Designing a minibinder for glutaredoxin-like protein NrdH

The target is bacterial NrdH: MTAINIKSARVVIYTTLRCPHCQHLKRWLKRNKVPFLDFNVGKPGKMQKQFFEIGGQTVPLIVIGSNKFVGFNPNQLKKVLQREGLL

The starting binder is: DLPESTALIEPLPNKKIPKLYRVTLFVDGEELATIYLDYRKRRAFLVEDDGKPYELVEDKNGEFYFAYDIDSANALFIAAALKEVMEYLDKEDQ

A model of the two together, with the target as the first chain:
Amino acid sequence: MTAINIKSARVVIYTTLRCPHCQHLKRWLKRNKVPFLDFNVGKPGKMQKQFFEIGGQTVPLIVIGSNKFVGFNPNQLKKVLQREGLL
Amino acid sequence: DLPESTALIEPLPNKKIPKLYRVTLFVDGEELATIYLDYRKRRAFLVEDDGKPYELVEDKNGEFYFAYDIDSANALFIAAALKEVMEYLDKEDQ
């Protein structure tokens, strides 16, 4: 029995329901075959606490490694993902 | 402060499948998914809470994909995590 760390969580997004920019972001990531974790922060809980602790204010918030991006900007996102080898 | 993601790799005894593994994915200590991996055939099955298996297959580039469409927010992460598990097992097999 062995436990290993998974590095595939290099794209994390923080979203809520009823968020058009969040939906556009998810569709874009899926279309481009980019693995991501989606954390809903619309309710109190661990993910909402984490969101505020990392300075989150609005959604979507995209975290890639040490980089944070607010909102959905596909040109910026593509460039960052290409530099990180995720595209 | 980012969520920690881990895979627990457990060998399962099986008379017909010599290198069968149960792979459990955790995100920040919470169980995300369970995958049954036939390492020698490079085929895997994700088992959801409904008990239905979803097959993952490896392409020529070593990337895993679901053989059928799955509408899951985490599907791409699960496939990518399986690739990392395979890379680990490949190194151990060397």
């Amino acid at each position: 029995m062995t436990a290993i760390n998974i590095k595939s969580a290099r794209v994390v997004i923080y979203t809520t329901l009823r968020c058009p920019h969040c939906q556009h972001l998810k569709r874009w990531l899926k279309r481009n075959k980019v693995p991501f974790l989606d954390f809903n922060v619309g309710k109190p809980g661990k993910m909402q606490k984490q969101f505020f602790e990392i300075g989150g204010q609005t959604v979507p918030l995209i975290v890639i490694g040490s980089n944070k991006f607010v909102g959905f900007n596909p040109n910026q996102l593509k460039k960052v993902l290409q530099r990180e080898g995720l595209l | 402060d980012l969520p920690e993601s881990t895979a627990l790799i457990e060998p399962l005894p099986n008379k017909k499948i010599p290198k069968l593994y149960r792979v459990t994915l955790f995100v920040d200590g919470e169980e995300l998914a369970t995958i049954y991996l036939d390492y020698r055939k490079r085929r895997a099955f994700l088992v959801e809470d409904d008990g239905k298996p979803y097959e993952l297959v490896e392409d020529k580039n070593g990337e895993f994909y679901f053989a059928y469409d799955i509408d899951s927010a985490n599907a791409l992460f699960i496939a990518a995590a399986l690739k990392e598990v395979m890379e680990y097992l490949d190194k151990e097999d060397q």

All structures and outcomes here are computed predictions, and none has been tested by experiment.

1. Problem: The starting binder is the reference, the design to beat. Its loop residue L2 rests against target V63 and G65. Rate L2M for predicted binding: helps, hurts, or neutral? Solution: It helps, and becomes the reference. Methionine keeps both contacts and adds target R10, V11, V12 and I64, probably because its longer, flexible chain follows this largely nonpolar surface further.

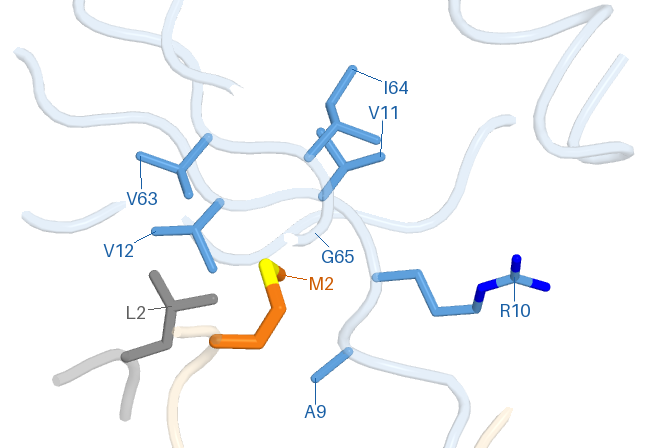
L2M beside target R10, V11, V12, V63, I64 and G65, with the old side chain gray, the new one orange and target residues blue. Each close-up shows one of several predicted models, with close polar atoms joined by dashes; a bond that most other predictions lack is treated as absent in the text.

2. Problem: K91, in the binder's helix, makes no lasting target contact. Characterise the predicted binding outcome of K91A. Solution: Essentially unchanged binding, so the reference stays. Alanine makes no contact either, suggesting that the interface has little use for this charge.

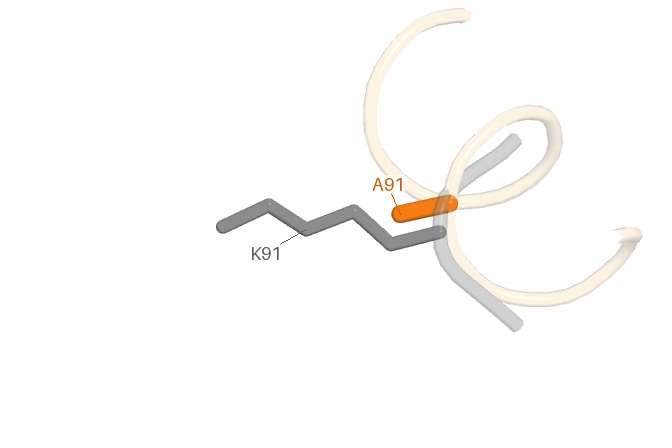
K91A, with no target residue near enough to draw.

3. Problem: Binder loop residue I17 has no regular partner on the target. Is predicted binding better after I17G, or not? Solution: Not better; about the same, and I17 stays. Glycine also sits clear of the target, and any added flexibility seems to matter little.

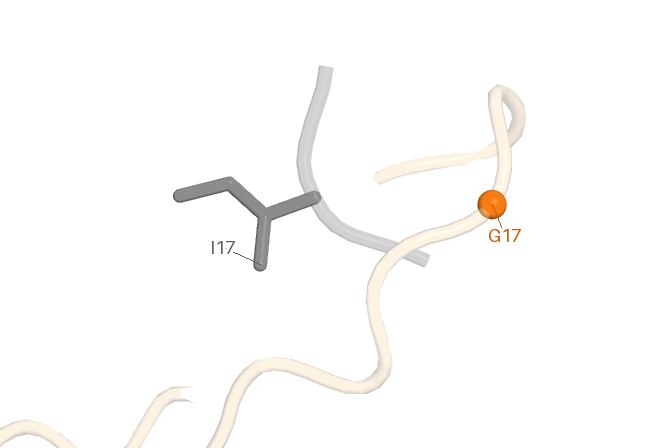
I17G, with the old binder laid onto the new pose and no target residue close enough to show.

4. Problem: F64, on a binder strand, lies outside the interface. Would the F64E variant be expected to outcompete the reference for the target? Solution: No, plausibly it would lose, and it is dropped. Glutamate is also out of contact, so the interface offers no explanation. Replacing an aromatic ring with a charge may unsettle the binder's own fold.

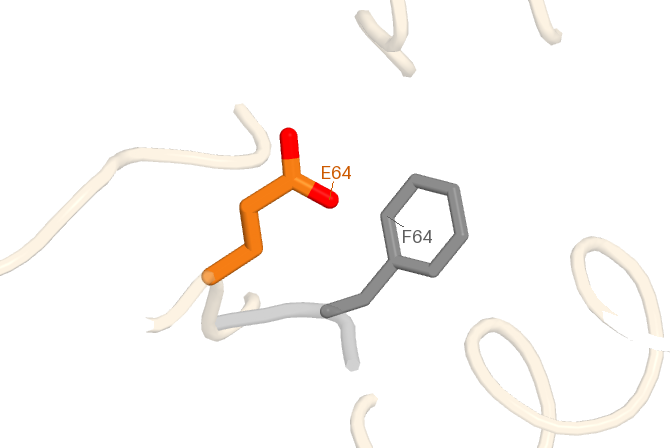
F64E, with no target residue in drawing range.

5. Problem: A73, in the loop just before the binder's helix, touches target D38. Rate the predicted effect of A73S: helps, hurts, or neutral? Solution: It helps, and the reference now carries L2M+A73S. Serine keeps the contact and hydrogen bonds to target K26 and D38. A small hydroxyl likely suits these charged neighbours better than a methyl group does.

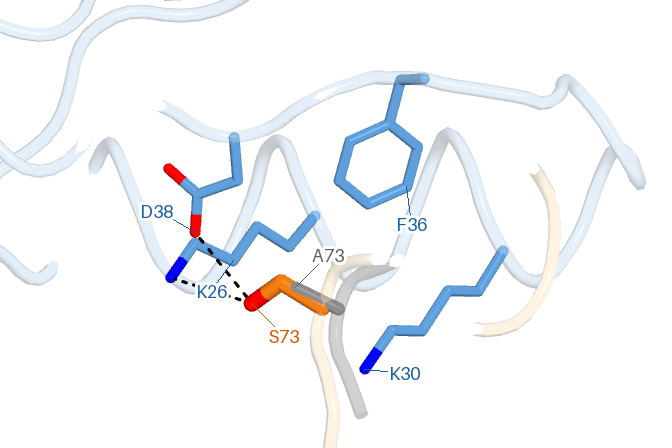
A73S near target K26, K30, F36 and D38.

6. Problem: N74, at the start of the binder's helix, hydrogen bonds to the backbone of target D38. Characterise the modelled outcome of N74S. Solution: Impaired binding, so N74 stays. Serine has no lasting target contact. Although polar, it is probably too short to reach the backbone as the amide does.

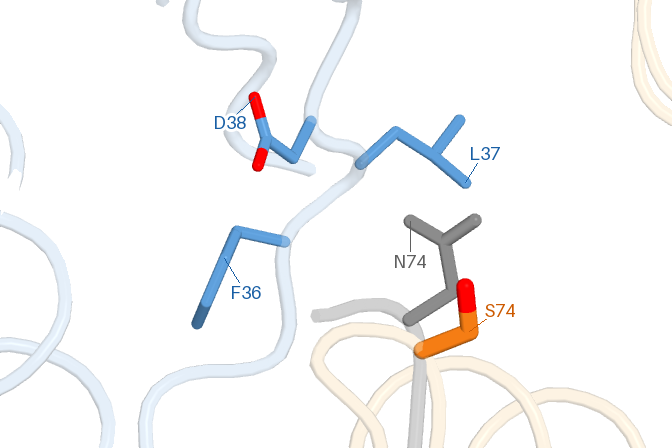
N74S beside target F36, L37 and D38.

7. Problem: Binder strand residue E30 forms a salt bridge with target K46. Is computed binding better after E30W, or not? Solution: It is much worse, and the variant is discarded. Tryptophan only grazes K46. The likely cost is the lost charge pair, which a bulky neutral ring cannot replace.

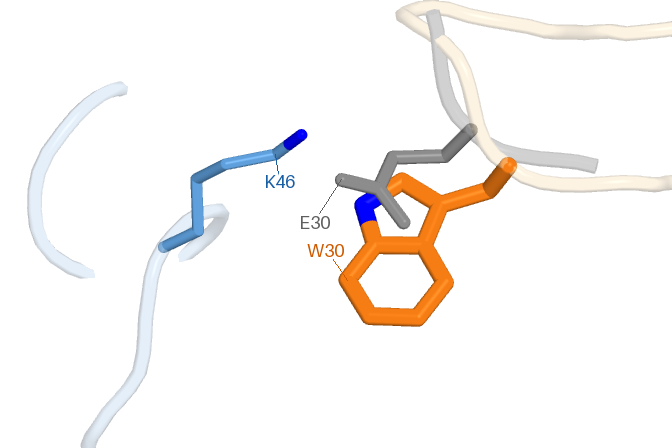
E30W next to target K46.

8. Problem: Y88, in the binder's helix, lies against target T2 and I4. Would Y88F be predicted to outcompete the reference? Solution: Plausibly not; they look evenly matched, and Y88 stays. Phenylalanine keeps both contacts, so the hydroxyl appears dispensable.

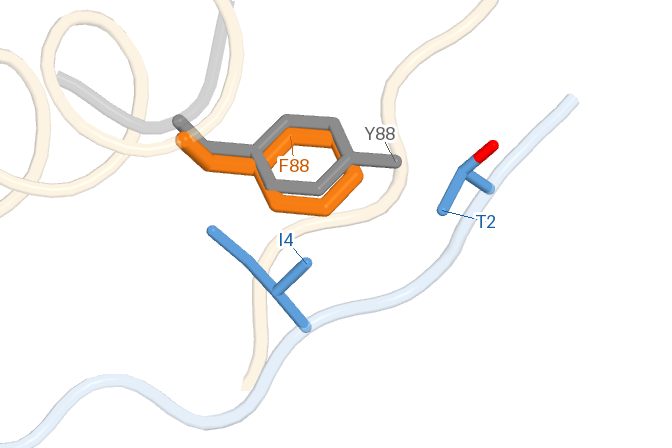
Y88F against target T2 and I4.

9. Problem: E10, on the binder's first strand, contacts target M1. Rate E10M for predicted binding: helps, hurts, or neutral? Solution: Neutral, leaving the reference as it is. Methionine merely brushes M1, suggesting that this contact at the tip of the target chain contributes little.

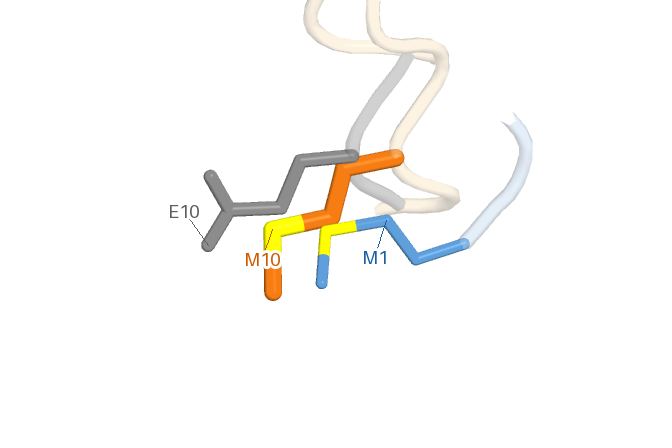
E10M near target M1.

10. Problem: Binder strand residue T6 lightly touches target I4, N5 and I6. Binder helix residue E84 rests on target I6 and K7 and hydrogen bonds to the K7 and S8 backbone and the S8 side chain. Characterise the predicted outcome of T6N+E84Q. Solution: Severely impaired binding; neither mutation is kept. N6 gains a hydrogen bond to target N5, but Q84 loses its bonds to S8. Binder P3 picks up a bond to S8, while binder D1, M2 and V27 lose contact with target K68, V63 and F39, respectively. Glutamine may accept hydrogen bonds less well than the carboxylate here, but neither mutation is tested alone.

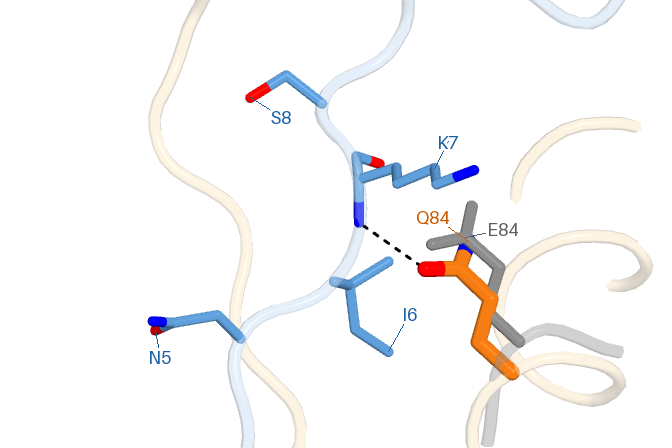
E84Q beside target N5, I6, K7 and S8.

11. Problem: A80, in the binder's helix, sits against target P35. Is predicted binding better after A80T, or not? Solution: It is far worse, so A80 stays. Threonine hardly meets P35, binder L76 loses target K30, and binder D1 loses its salt bridge to target K68. A branched side chain probably fits this close approach poorly, and threonine also favors helices less than alanine.

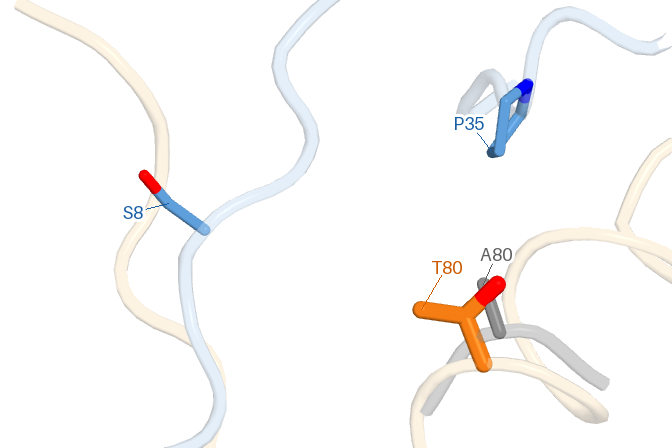
A80T near target S8 and P35.

12. Problem: Binder helix residue L76 nestles among target K30, K33 and P35. Would L76E be expected to outcompete the reference? Solution: No, plausibly it would lose by a wide margin, and it is set aside. Of those partners, glutamate keeps only K30, though binder E84 gains contact with target S8. Nearby lysines need not call for an acid: their carbon chains and the proline ring seem to offer a nonpolar surface.

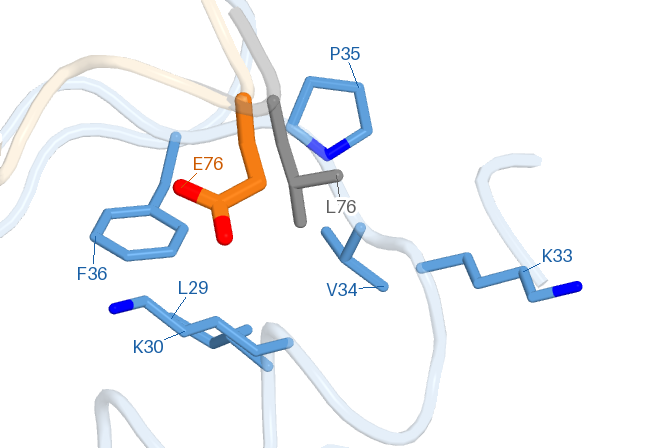
L76E among target K30, K33, V34 and P35.

13. Problem: The reference still pairs its E30 with target K46. Rate the predicted effect of E30R: helps, hurts, or neutral? Solution: It hurts greatly, and E30 stays. Arginine loses the salt bridge and only skims target M47, while binder M2 loses target V63. Charge repulsion may contribute, but the missing negative charge is what this variant shares with E30W.

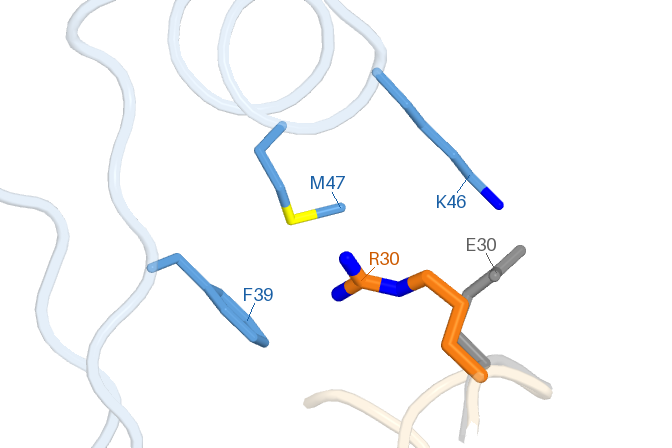
E30R near target F39, K46 and M47.

14. Problem: L8, on the binder's first strand, touches target M1 and A3. Characterise the modelled outcome of L8F. Solution: Binding is about unchanged, and L8 is retained. Phenylalanine meets the same residues, so there appears to be room for a ring but no reward for it.

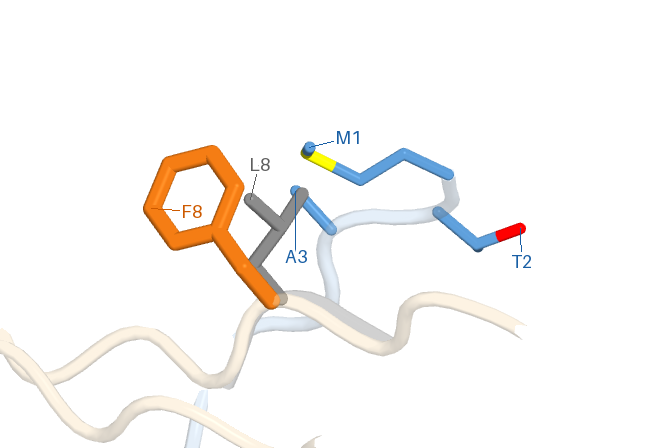
L8F beside target M1, T2 and A3.

15. Problem: Binder M2 lies along target R10, V11, V63, I64 and G65, and binder A80 meets target P35. Is predicted binding better after M2L+A80E, or not? Solution: It is worse, and both mutations are dropped. L2 reaches only target S8 and R10, and E80 scarcely touches P35. Contacts shift elsewhere too: binder P3 trades target F39 for a hydrogen bond to S8, for example. The earlier L2M and A80T results suggest that both mutations could cost something, but their shares cannot be separated.

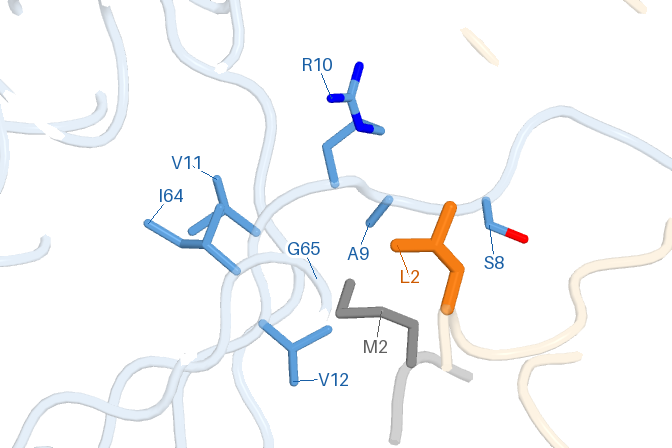
M2L near target S8, R10, V11, I64 and G65.

16. Problem: F77, in the binder's helix, contacts target I6, S8, A9 and L37. Would F77M be predicted to outcompete the reference? Solution: Plausibly not; they look level, and F77 stays. Methionine holds all those partners except I6, which binder S5 also stops resting against. A sizeable nonpolar side chain seems sufficient, aromatic or not.

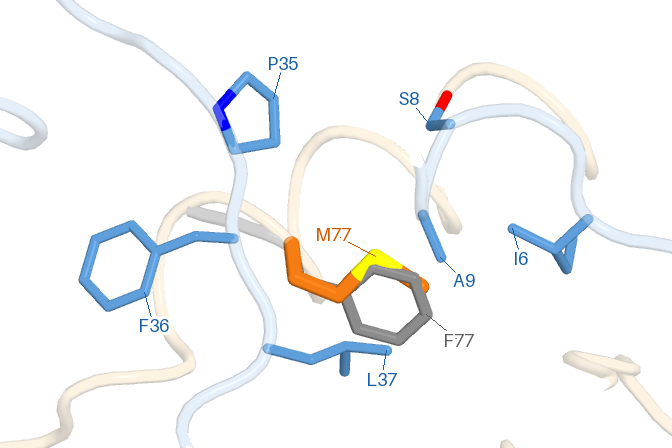
F77M among target I6, S8, A9 and L37.

17. Problem: S5, on the binder's first strand, touches target I6 and shares a backbone hydrogen bond with it. Binder loop residue N14 has no lasting target contact. Rate S5A+N14H for predicted binding: helps, hurts, or neutral? Solution: It helps, and both mutations join the reference. A5 keeps the same interactions and H14 stays out of contact, so the contacts do not explain the gain. Alanine may suit the nonpolar I6 better, but neither mutation can be credited alone.

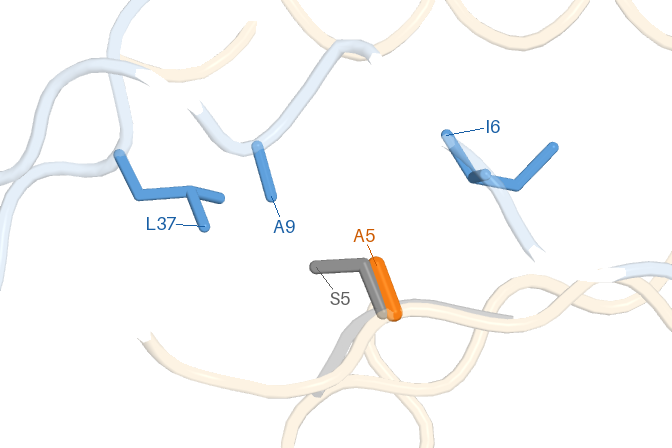
S5A near target I6, A9 and L37.

The best design carries L2M+S5A+N14H+A73S and is predicted to bind far better than the start, with a confidently modelled interface: DMPEATALIEPLPHKKIPKLYRVTLFVDGEELATIYLDYRKRRAFLVEDDGKPYELVEDKNGEFYFAYDIDSSNALFIAAALKEVMEYLDKEDQ

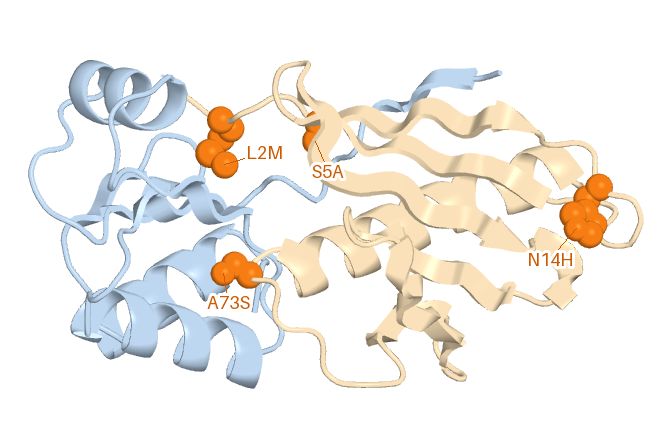
The final complex, with the target pale blue, the binder pale orange and side chains that differ from the start as orange spheres.

What does this target want from a binder? The predictions favor a strand whose positions 5, 7 and 9 pair backbone to backbone with target I6, I4 and T2, together with a helix lying across target I6, P35 and L37. On that helix they favor nonpolar leucine at 76, phenylalanine or methionine at 77, and small alanine at 80. Either tyrosine or phenylalanine serves at 88. At binder position 2, flexible methionine is preferred for the patch around target V11, V63 and I64.

The favored polar contacts are specific: binder S73 and N74 hydrogen bonding to target D38, and binder E30 pairing with target K46. Binder E84, bonded to target K7 and S8, also looks worth keeping, though it is never changed alone. The predictions argue against removing the acid at binder position 30, shortening 74, charging 76 or enlarging 80, and against glutamate at 64 even though it lies away from the target. The mutations tried at binder positions 8, 10, 17 and 91 make little predicted difference.